A β-sheet poses a two-part chemical problem: its edge needs backbone hydrogen-bond partners, while its face mixes aromatic rings that favor burial with lysines that favor water or acids. The sheet here belongs to a DUF2963 domain-containing protein from Phytoplasma.

Target sequence: MKTIIEKFINNGRKKFIGEYDKETETAIKQIHYQPDGTSIKCVYEYDKNNKKPFKKTYYRSDEKILKSVYEYDKATGKLVKYTYYQFDGKTINFVTEYNKNTGNKVKKTHYQSDGKTIRKITEY

Starting 72-residue minibinder: EVEFRDGDDTFIFRFEDDDEASQEEAIEVLKGLLEQLEEEMQQEEDEDEREFMQEFYQDLRDLLDVLEEQAA

Predicted starting complex, target first:
């Protein structure tokens, strides 16, 4: 069973659409819009069994250019990977990795402008 | 479907399996969402992304406060 929540701002422009499961009382999916009311700002996707996100995707302003992606472990619900992209939305800037059981940072890899050559690694 | 207005903001709740939505059901949905958002805000890696979630949380909190005041 689903409930849809919509929020509009000024002159009826969309700001948010949420899809929720009433039985489990958890979000399933959220879409947030940029100020223009048509371009997507971010998408949150949830696992209704643990009530936590399994993926969040952010886009850069006024374009459908990828900014960052969060990935979570479905068994533990903890963040396991955060990828941040360069302004082209295709080339990786850095990646942070986390222990799926503790949630602690394990490693952060920064790339050169080519998105392939490692510039710096921080280990935790 | 139930519609609530708070200034320039309009919130619409549609209950897929129930044609007679109620303010009480909307309040329950809002409480559940707010609880999830509180936990998620602590996990954001980017300051701008965290601020965005905090603003969204506050918008929903403000709506819930209005609805609960009307129900009292």
């Amino acid at each position: 069973m689903k409930t849809i929540i919509e929020k509009f701002i000024n002159n009826g422009r969309k700001k948010f659409i949420g899809e929720y499961d009433k039985e489990t009382e958890t979000a399933i999916k959220q879409i947030h819009y940029q100020p223009d009311g048509t371009s997507i700002k971010c998408v949150y996707e949830y696992d209704k069994n643990n009530k936590k996100p399994f993926k969040k995707t952010y886009y850069r302003s006024d374009e459908k250019i990828l900014k960052s992606v969060y990935e979570y472990d479905k068994a533990t619900g903890k963040l396991v990977k955060y990828t941040y992209y360069q302004f082209d939305g295709k080339t990786i800037n850095f990646v942070t990795e986390y222990n799926k059981n503790t949630g602690n940072k394990v490693k952060k890899t920064h790339y050169q402008s080519d998105g392939k050559t490692i510039r710096k690694i921080t280990e935790y | 479907e139930v519609e609530f207005r708070d200034g320039d903001d309009t919130f619409i709740f549609r209950f897929e399996d129930d044609d007679e939505a109620s303010q009480e059901e909307a309040i329950e949905v809002l409480k559940g969402l707010l609880e999830q958002l509180e936990e998620e805000m602590q996990q954001e890696e980017d300051e701008d992304e965290r601020e965005f979630m905090q603003e969204f949380y506050q918008d929903l909190r403000d709506l819930l406060d209005v609805l609960e005041e009307q129900a009292a």

The binder's second strand pairs with the target's edge from K2 to F8, and its two helices lie across the face. All structures and binding changes here are computational predictions, not observations.

## Mutant 1

With F13I, E47R and F56Y, the binder is predicted to bind more readily, and this becomes the best design so far. On helix 2, Y56 keeps the old ring's contacts with target F16 and H32 and adds Q30, a polar neighbor that may suit tyrosine. I13 only grazes the target's edge strand, and position 47 makes no lasting contact either way. The credit cannot be divided.

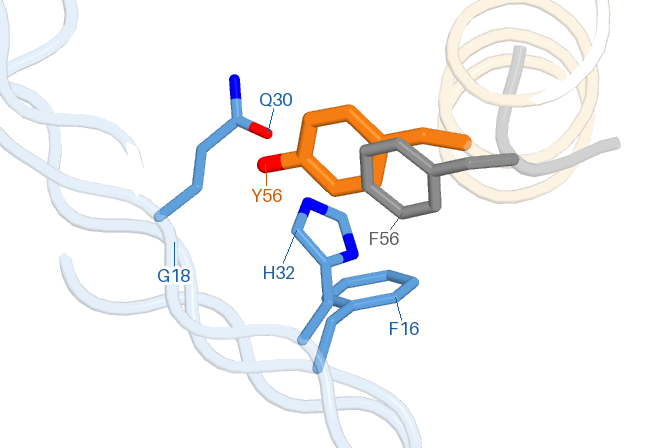
F56Y beside target F16, G18, Q30 and H32, with the old side chain gray, the new orange and target residues blue. Each close-up shows one of several predicted models, with close polar atoms joined by dashes; the description keeps to bonds found in a majority of the models.

## Mutant 2

I'd call I13V, L33E and Q43D a predicted loser, so mutant 1 stays. On helix 1, E33 hydrogen-bonds to target Q30 and the A27 backbone, but puts a charge where leucine lay against Y20 and A27. Burying it may cost more than those bonds repay. V13 meets target I5, and position 43 still just brushes K52.

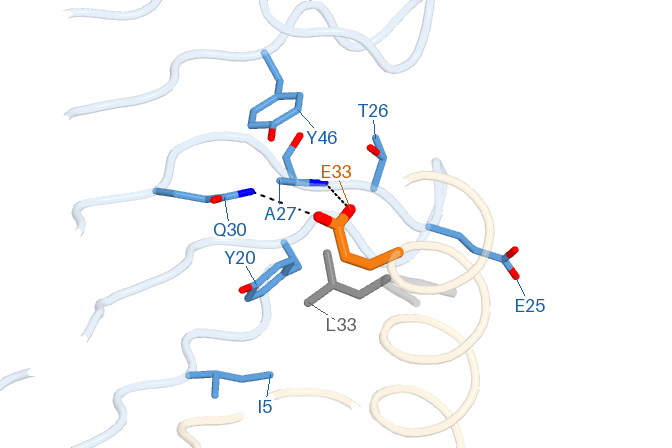
L33E among target I5, Y20, A27 and Q30.

## Mutant 3

If F15N and E40I are applied, predicted binding goes up, and both changes carry forward. Near the strand's end, N15 replaces a ring's contact with target T3 by a hydrogen bond and also touches M1. I40 gives up glutamate's hydrogen bond to target Y46 but nestles against Y46, K52 and P53, whose rings and carbon chains plausibly suit a nonpolar partner.

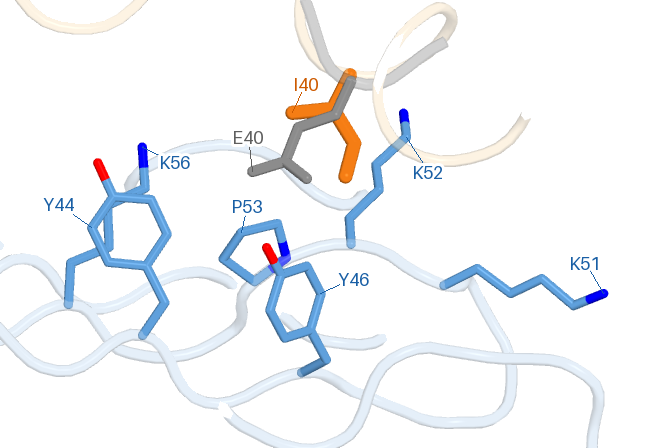
E40I beside target Y46, K52, P53 and K56.

## Mutant 4

Given T10E, M53E and R61Q, the binder is expected to bind less readily than mutant 3. Position 53 leaves target Y44 for a salt bridge with K56 and a hydrogen bond to Y58, perhaps a poor trade for nonpolar packing. E10 keeps the backbone bond to target F8, but neighboring D9 loses its salt bridge to K7. Position 61 stays clear of the target.

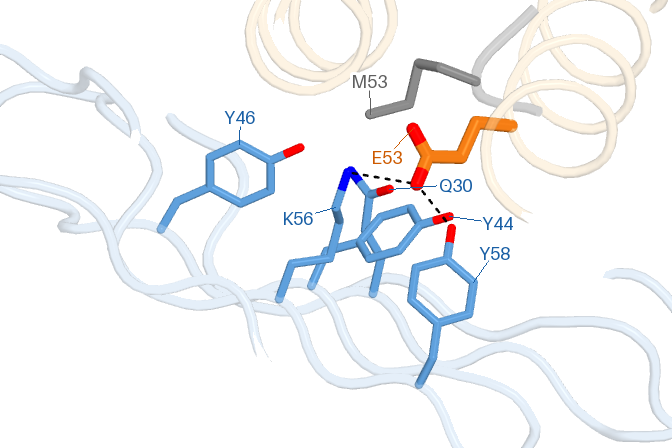
M53E near target Y44, K56 and Y58.

## Mutant 5

I'd rate T10I and E16Q neutral for predicted binding, and neither is kept. Both positions retain their backbone hydrogen bonds, to target F8 and K2 respectively, which probably matter more than these side chains.

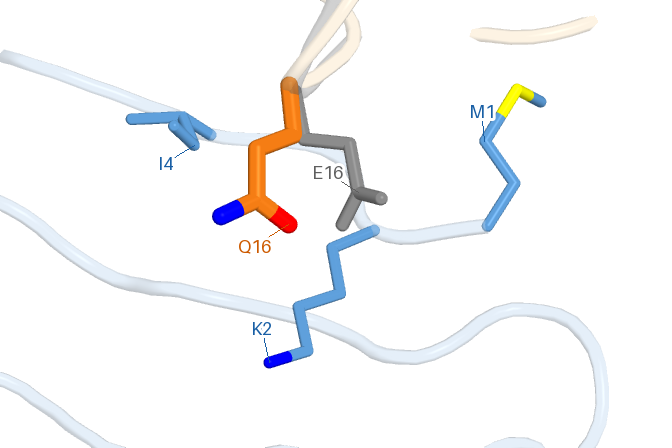
E16Q beside target M1, K2 and I4.

## Mutant 6

If E16F, Q36Y and Y56N go in, predicted binding falls sharply. F16 on the binder loses the backbone pairing with target K2. Y36 keeps glutamine's bond to the target K51 backbone but drops those to T26 and A27. The shorter N56 touches only target H32, abandoning F16 and Q30. Any of these losses could contribute.

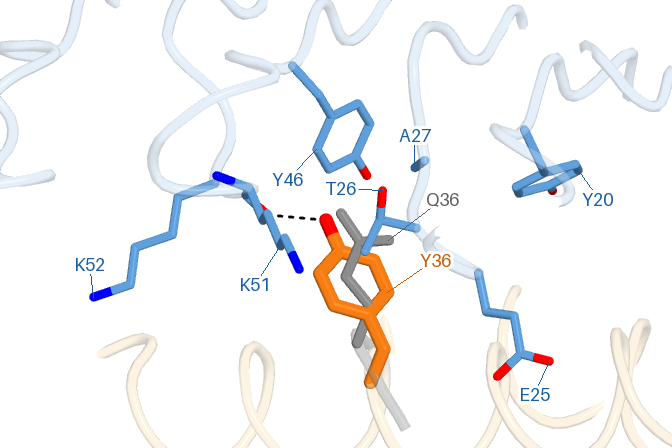
Q36Y among target T26, A27, K51 and K52.

## Mutant 7

Carrying N15Y and E16W, the binder is predicted to bind less readily. Y15 still touches target M1 and T3 but lacks asparagine's hydrogen bond to T3. W16 preserves the pairing with target K2 and adds contact with I4, so the lost bond is the more visible suspect.

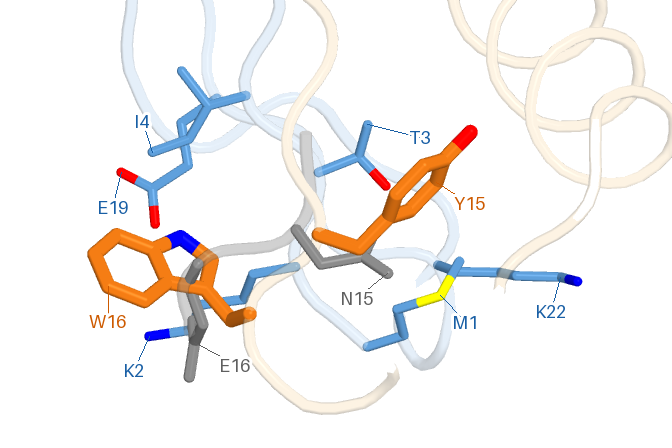
N15Y and E16W along target M1, K2, T3 and I4.

## Mutant 8

I'd count R14Y and E44W as a predicted loss. On the strand, Y14 keeps the backbone bond to target I4 but turns arginine's salt bridge with E6 into a hydrogen bond. In the loop between the helices, W44 forfeits the salt bridge to target K56 and finds no stable partner. Both charges may have been useful.

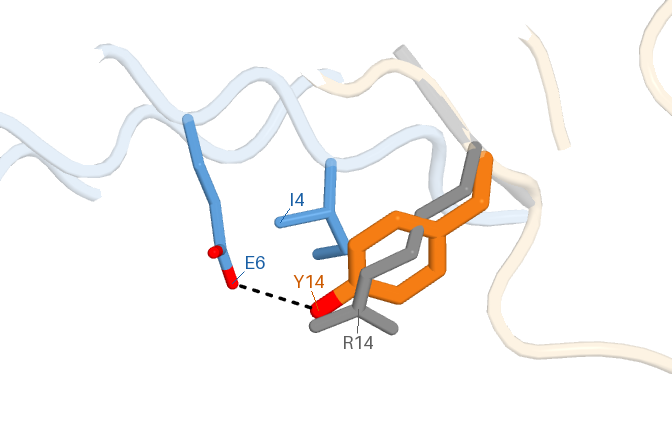
R14Y beside target I4 and E6.

## Mutant 9

If T10V and E39V are applied, predicted binding stays about flat, and mutant 3 remains the best design so far. Valine, branched like threonine and isoleucine, preserves the backbone bond to target F8. Position 39 has no persistent contact before or after.

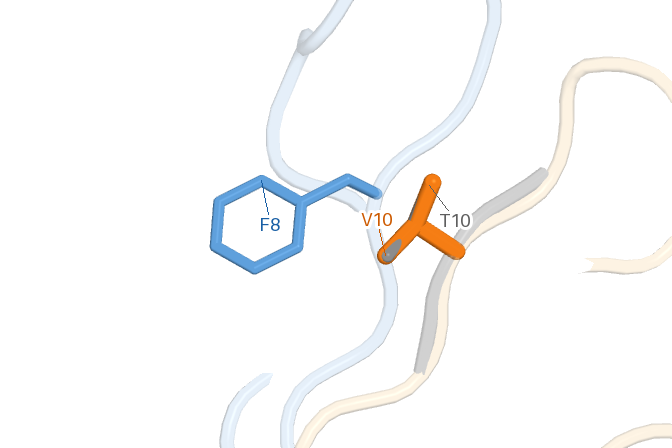
T10V beside target F8.

## Mutant 10

With R14L, I40A and L63F, the binder is expected to bind less readily. L14 stays paired with target I4 but cannot form the salt bridge to E6. A40 only skims target P53, vacating Y46 and K52. F63 loses leucine's faint contact with target I5. Lost charge pairing and lost bulk are both plausible causes.

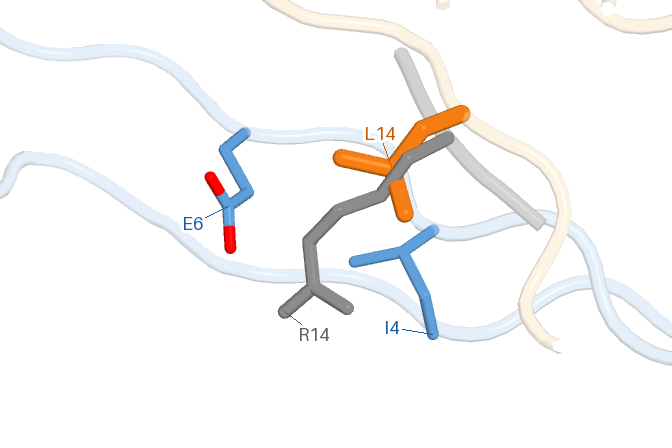
R14L beside target I4 and E6.

## Mutant 11

I'd call T10G and L60F a heavy loser in predicted binding. G10 retains the bond to target F8, but glycine may loosen the strand, and binder D9 loses hold of K7. On helix 2, F60 adds target I5 to leucine's contact with F16, though the larger ring could crowd the interface.

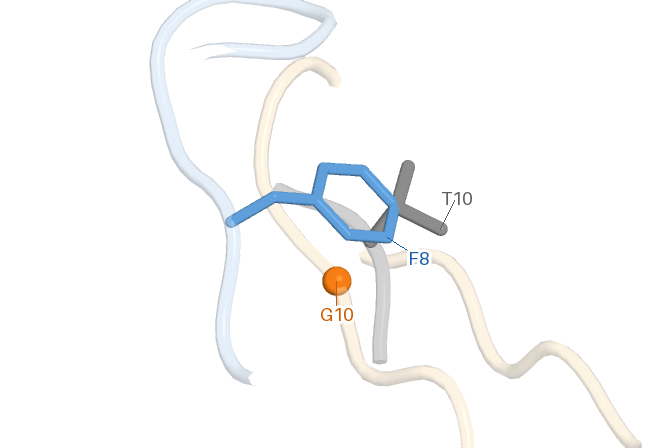
T10G beside target F8.

## Mutant 12

If M53I, L60F and L63M are introduced, predicted binding drops steeply. I53 still meets target Y44, F60 still meets F16, and M63 loses the light touch on I5. These contacts explain little. L60F is shared with mutant 11, which casts suspicion on it without isolating it.

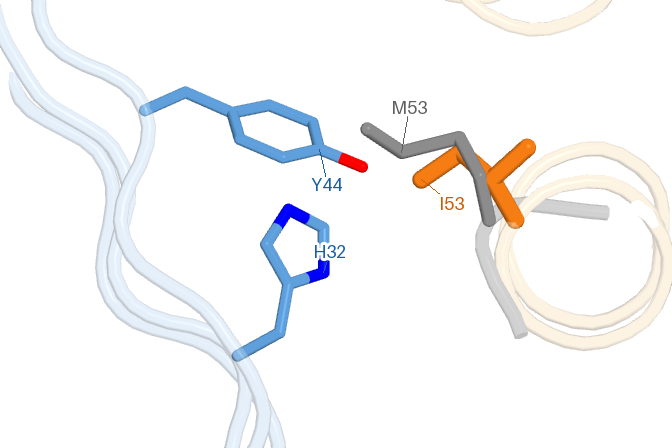
M53I near target H32 and Y44, with the old binder overlaid on the new pose.

## Mutant 13

Given F11Y and D18G, the binder is predicted to bind about as before, and neither change is kept. Y11 still rests against target K7 and adds a hydrogen bond to it, with no evident benefit. Loop position 18 stays off the target.

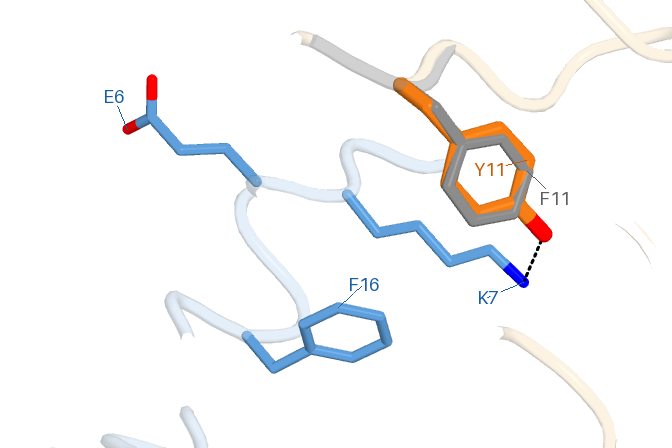
F11Y near target E6, K7 and F16.

## Mutant 14

I'd mark V29F and F52M down as a predicted loser. On helix 1, F29 keeps valine's contacts with target T3 and Y20 but loses K22. On helix 2, M52 holds target H32, C42 and Y44 but loses K41. A flexible chain may cover this patch less well than a flat ring.

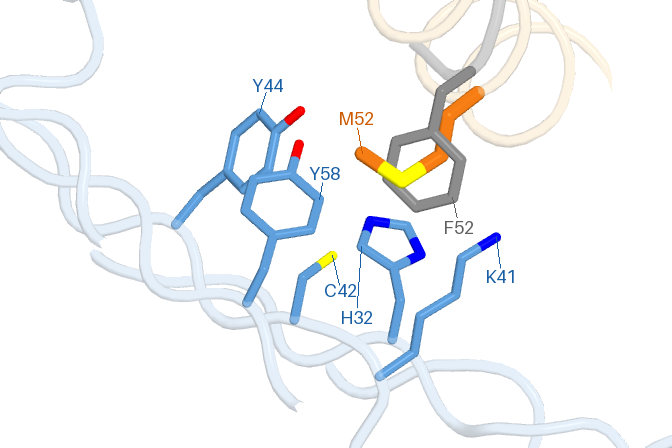
F52M among target H32, K41, C42 and Y44.

## Mutant 15

If G32N and L63A are applied, predicted binding rises, making this the best design so far. Glycine hardly reached target Y20, whereas N32 lies against it and forms a hydrogen bond. A63 gives up only marginal contact with target I5, which binder V29 and L33 now touch. The new bond is an appealing explanation, though L63A may contribute.

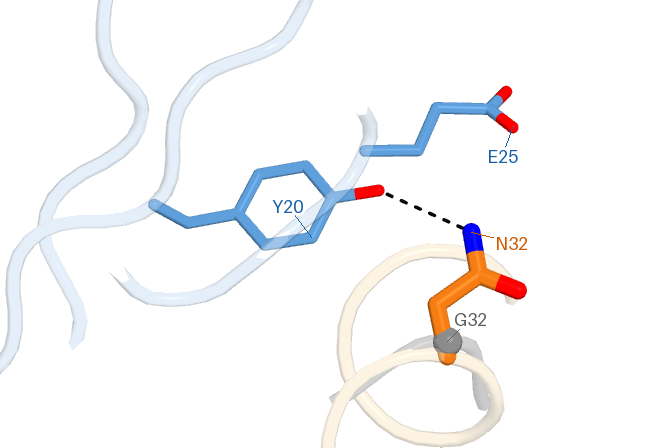
G32N beside target Y20 and E25.

## Mutant 16

With I12V and N15Y, the binder is predicted to bind less readily than mutant 15. V12 keeps the backbone bond to target E6 but no longer reaches F8. Y15 touches target M1 and bonds to K22, yet again sacrifices the bond to T3, which strengthens the case for asparagine.

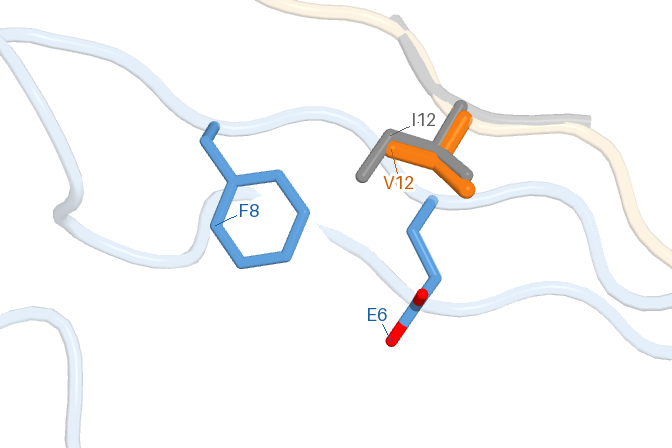
I12V beside target E6 and F8.

## Mutant 17

I'd call F11K and F52I a major predicted loss. K11 puts a positive charge beside target K7, where phenylalanine and tyrosine both sat comfortably, and repulsion is a likely cost. I52 keeps target H32, K41 and C42 but loses Y44.

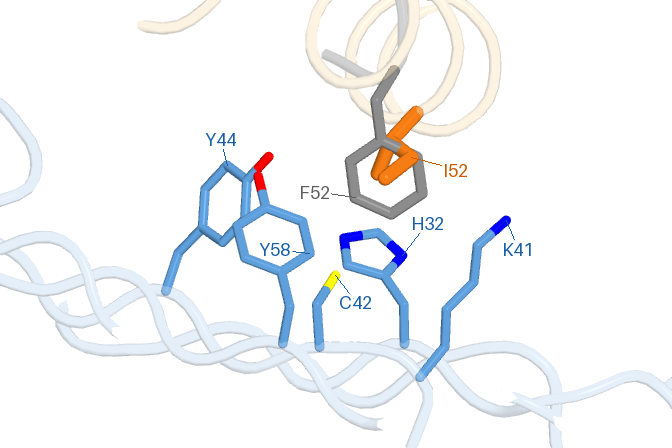
F52I among target H32, K41, C42 and Y44.

## What the predictions favor

Mutant 15 is the best overall, combining F13I, F15N, G32N, E40I, E47R, F56Y and L63A. Its modelled interface is confident, and it is predicted to bind far better than the start.

Final sequence: EVEFRDGDDTFIIRNEDDDEASQEEAIEVLKNLLEQLEEIMQQEEDRDEREFMQEYYQDLRDALDVLEEQAA

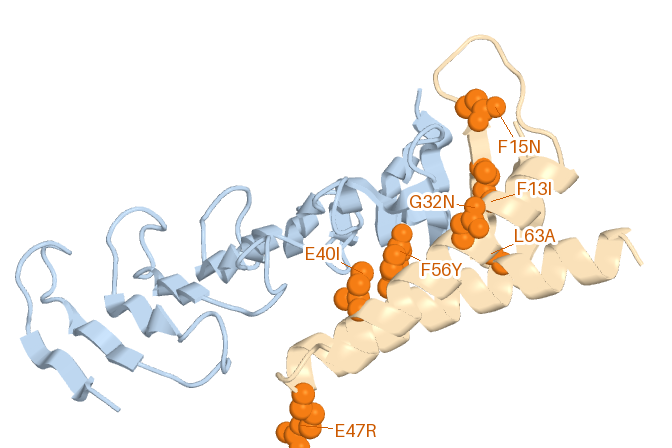
The final complex, with the target pale blue, the binder pale orange and side chains that differ from the start as orange spheres.

Because changes came in groups, each positional preference is an inference. Along the edge, the predictions favor backbone pairing from binder positions 10, 12, 14 and 16 to target F8, E6, I4 and K2. Position 10 tolerates threonine, valine or isoleucine. Position 11 suits a ring against target K7, 12 an isoleucine reaching F8, 14 an arginine for E6, and 15 an asparagine for T3.

On helix 1, they favor nonpolar V29 and L33 over target I5 and Y20, N32 bonding to Y20, Q36 bonding around T26 and A27, and I40 against Y46 and P53. Helix 2 does best with F52 and M53 at target Y44, Y56 at F16, Q30 and H32, and L60 at F16. Binder acids D9, E44 and D59 complement the surrounding lysines.

The predictions argue against charges at binder positions 33 and 53, lysine at 11, glycine at 10, tyrosine at 15, phenylalanine at 60, and removing the rings at 52 and 56.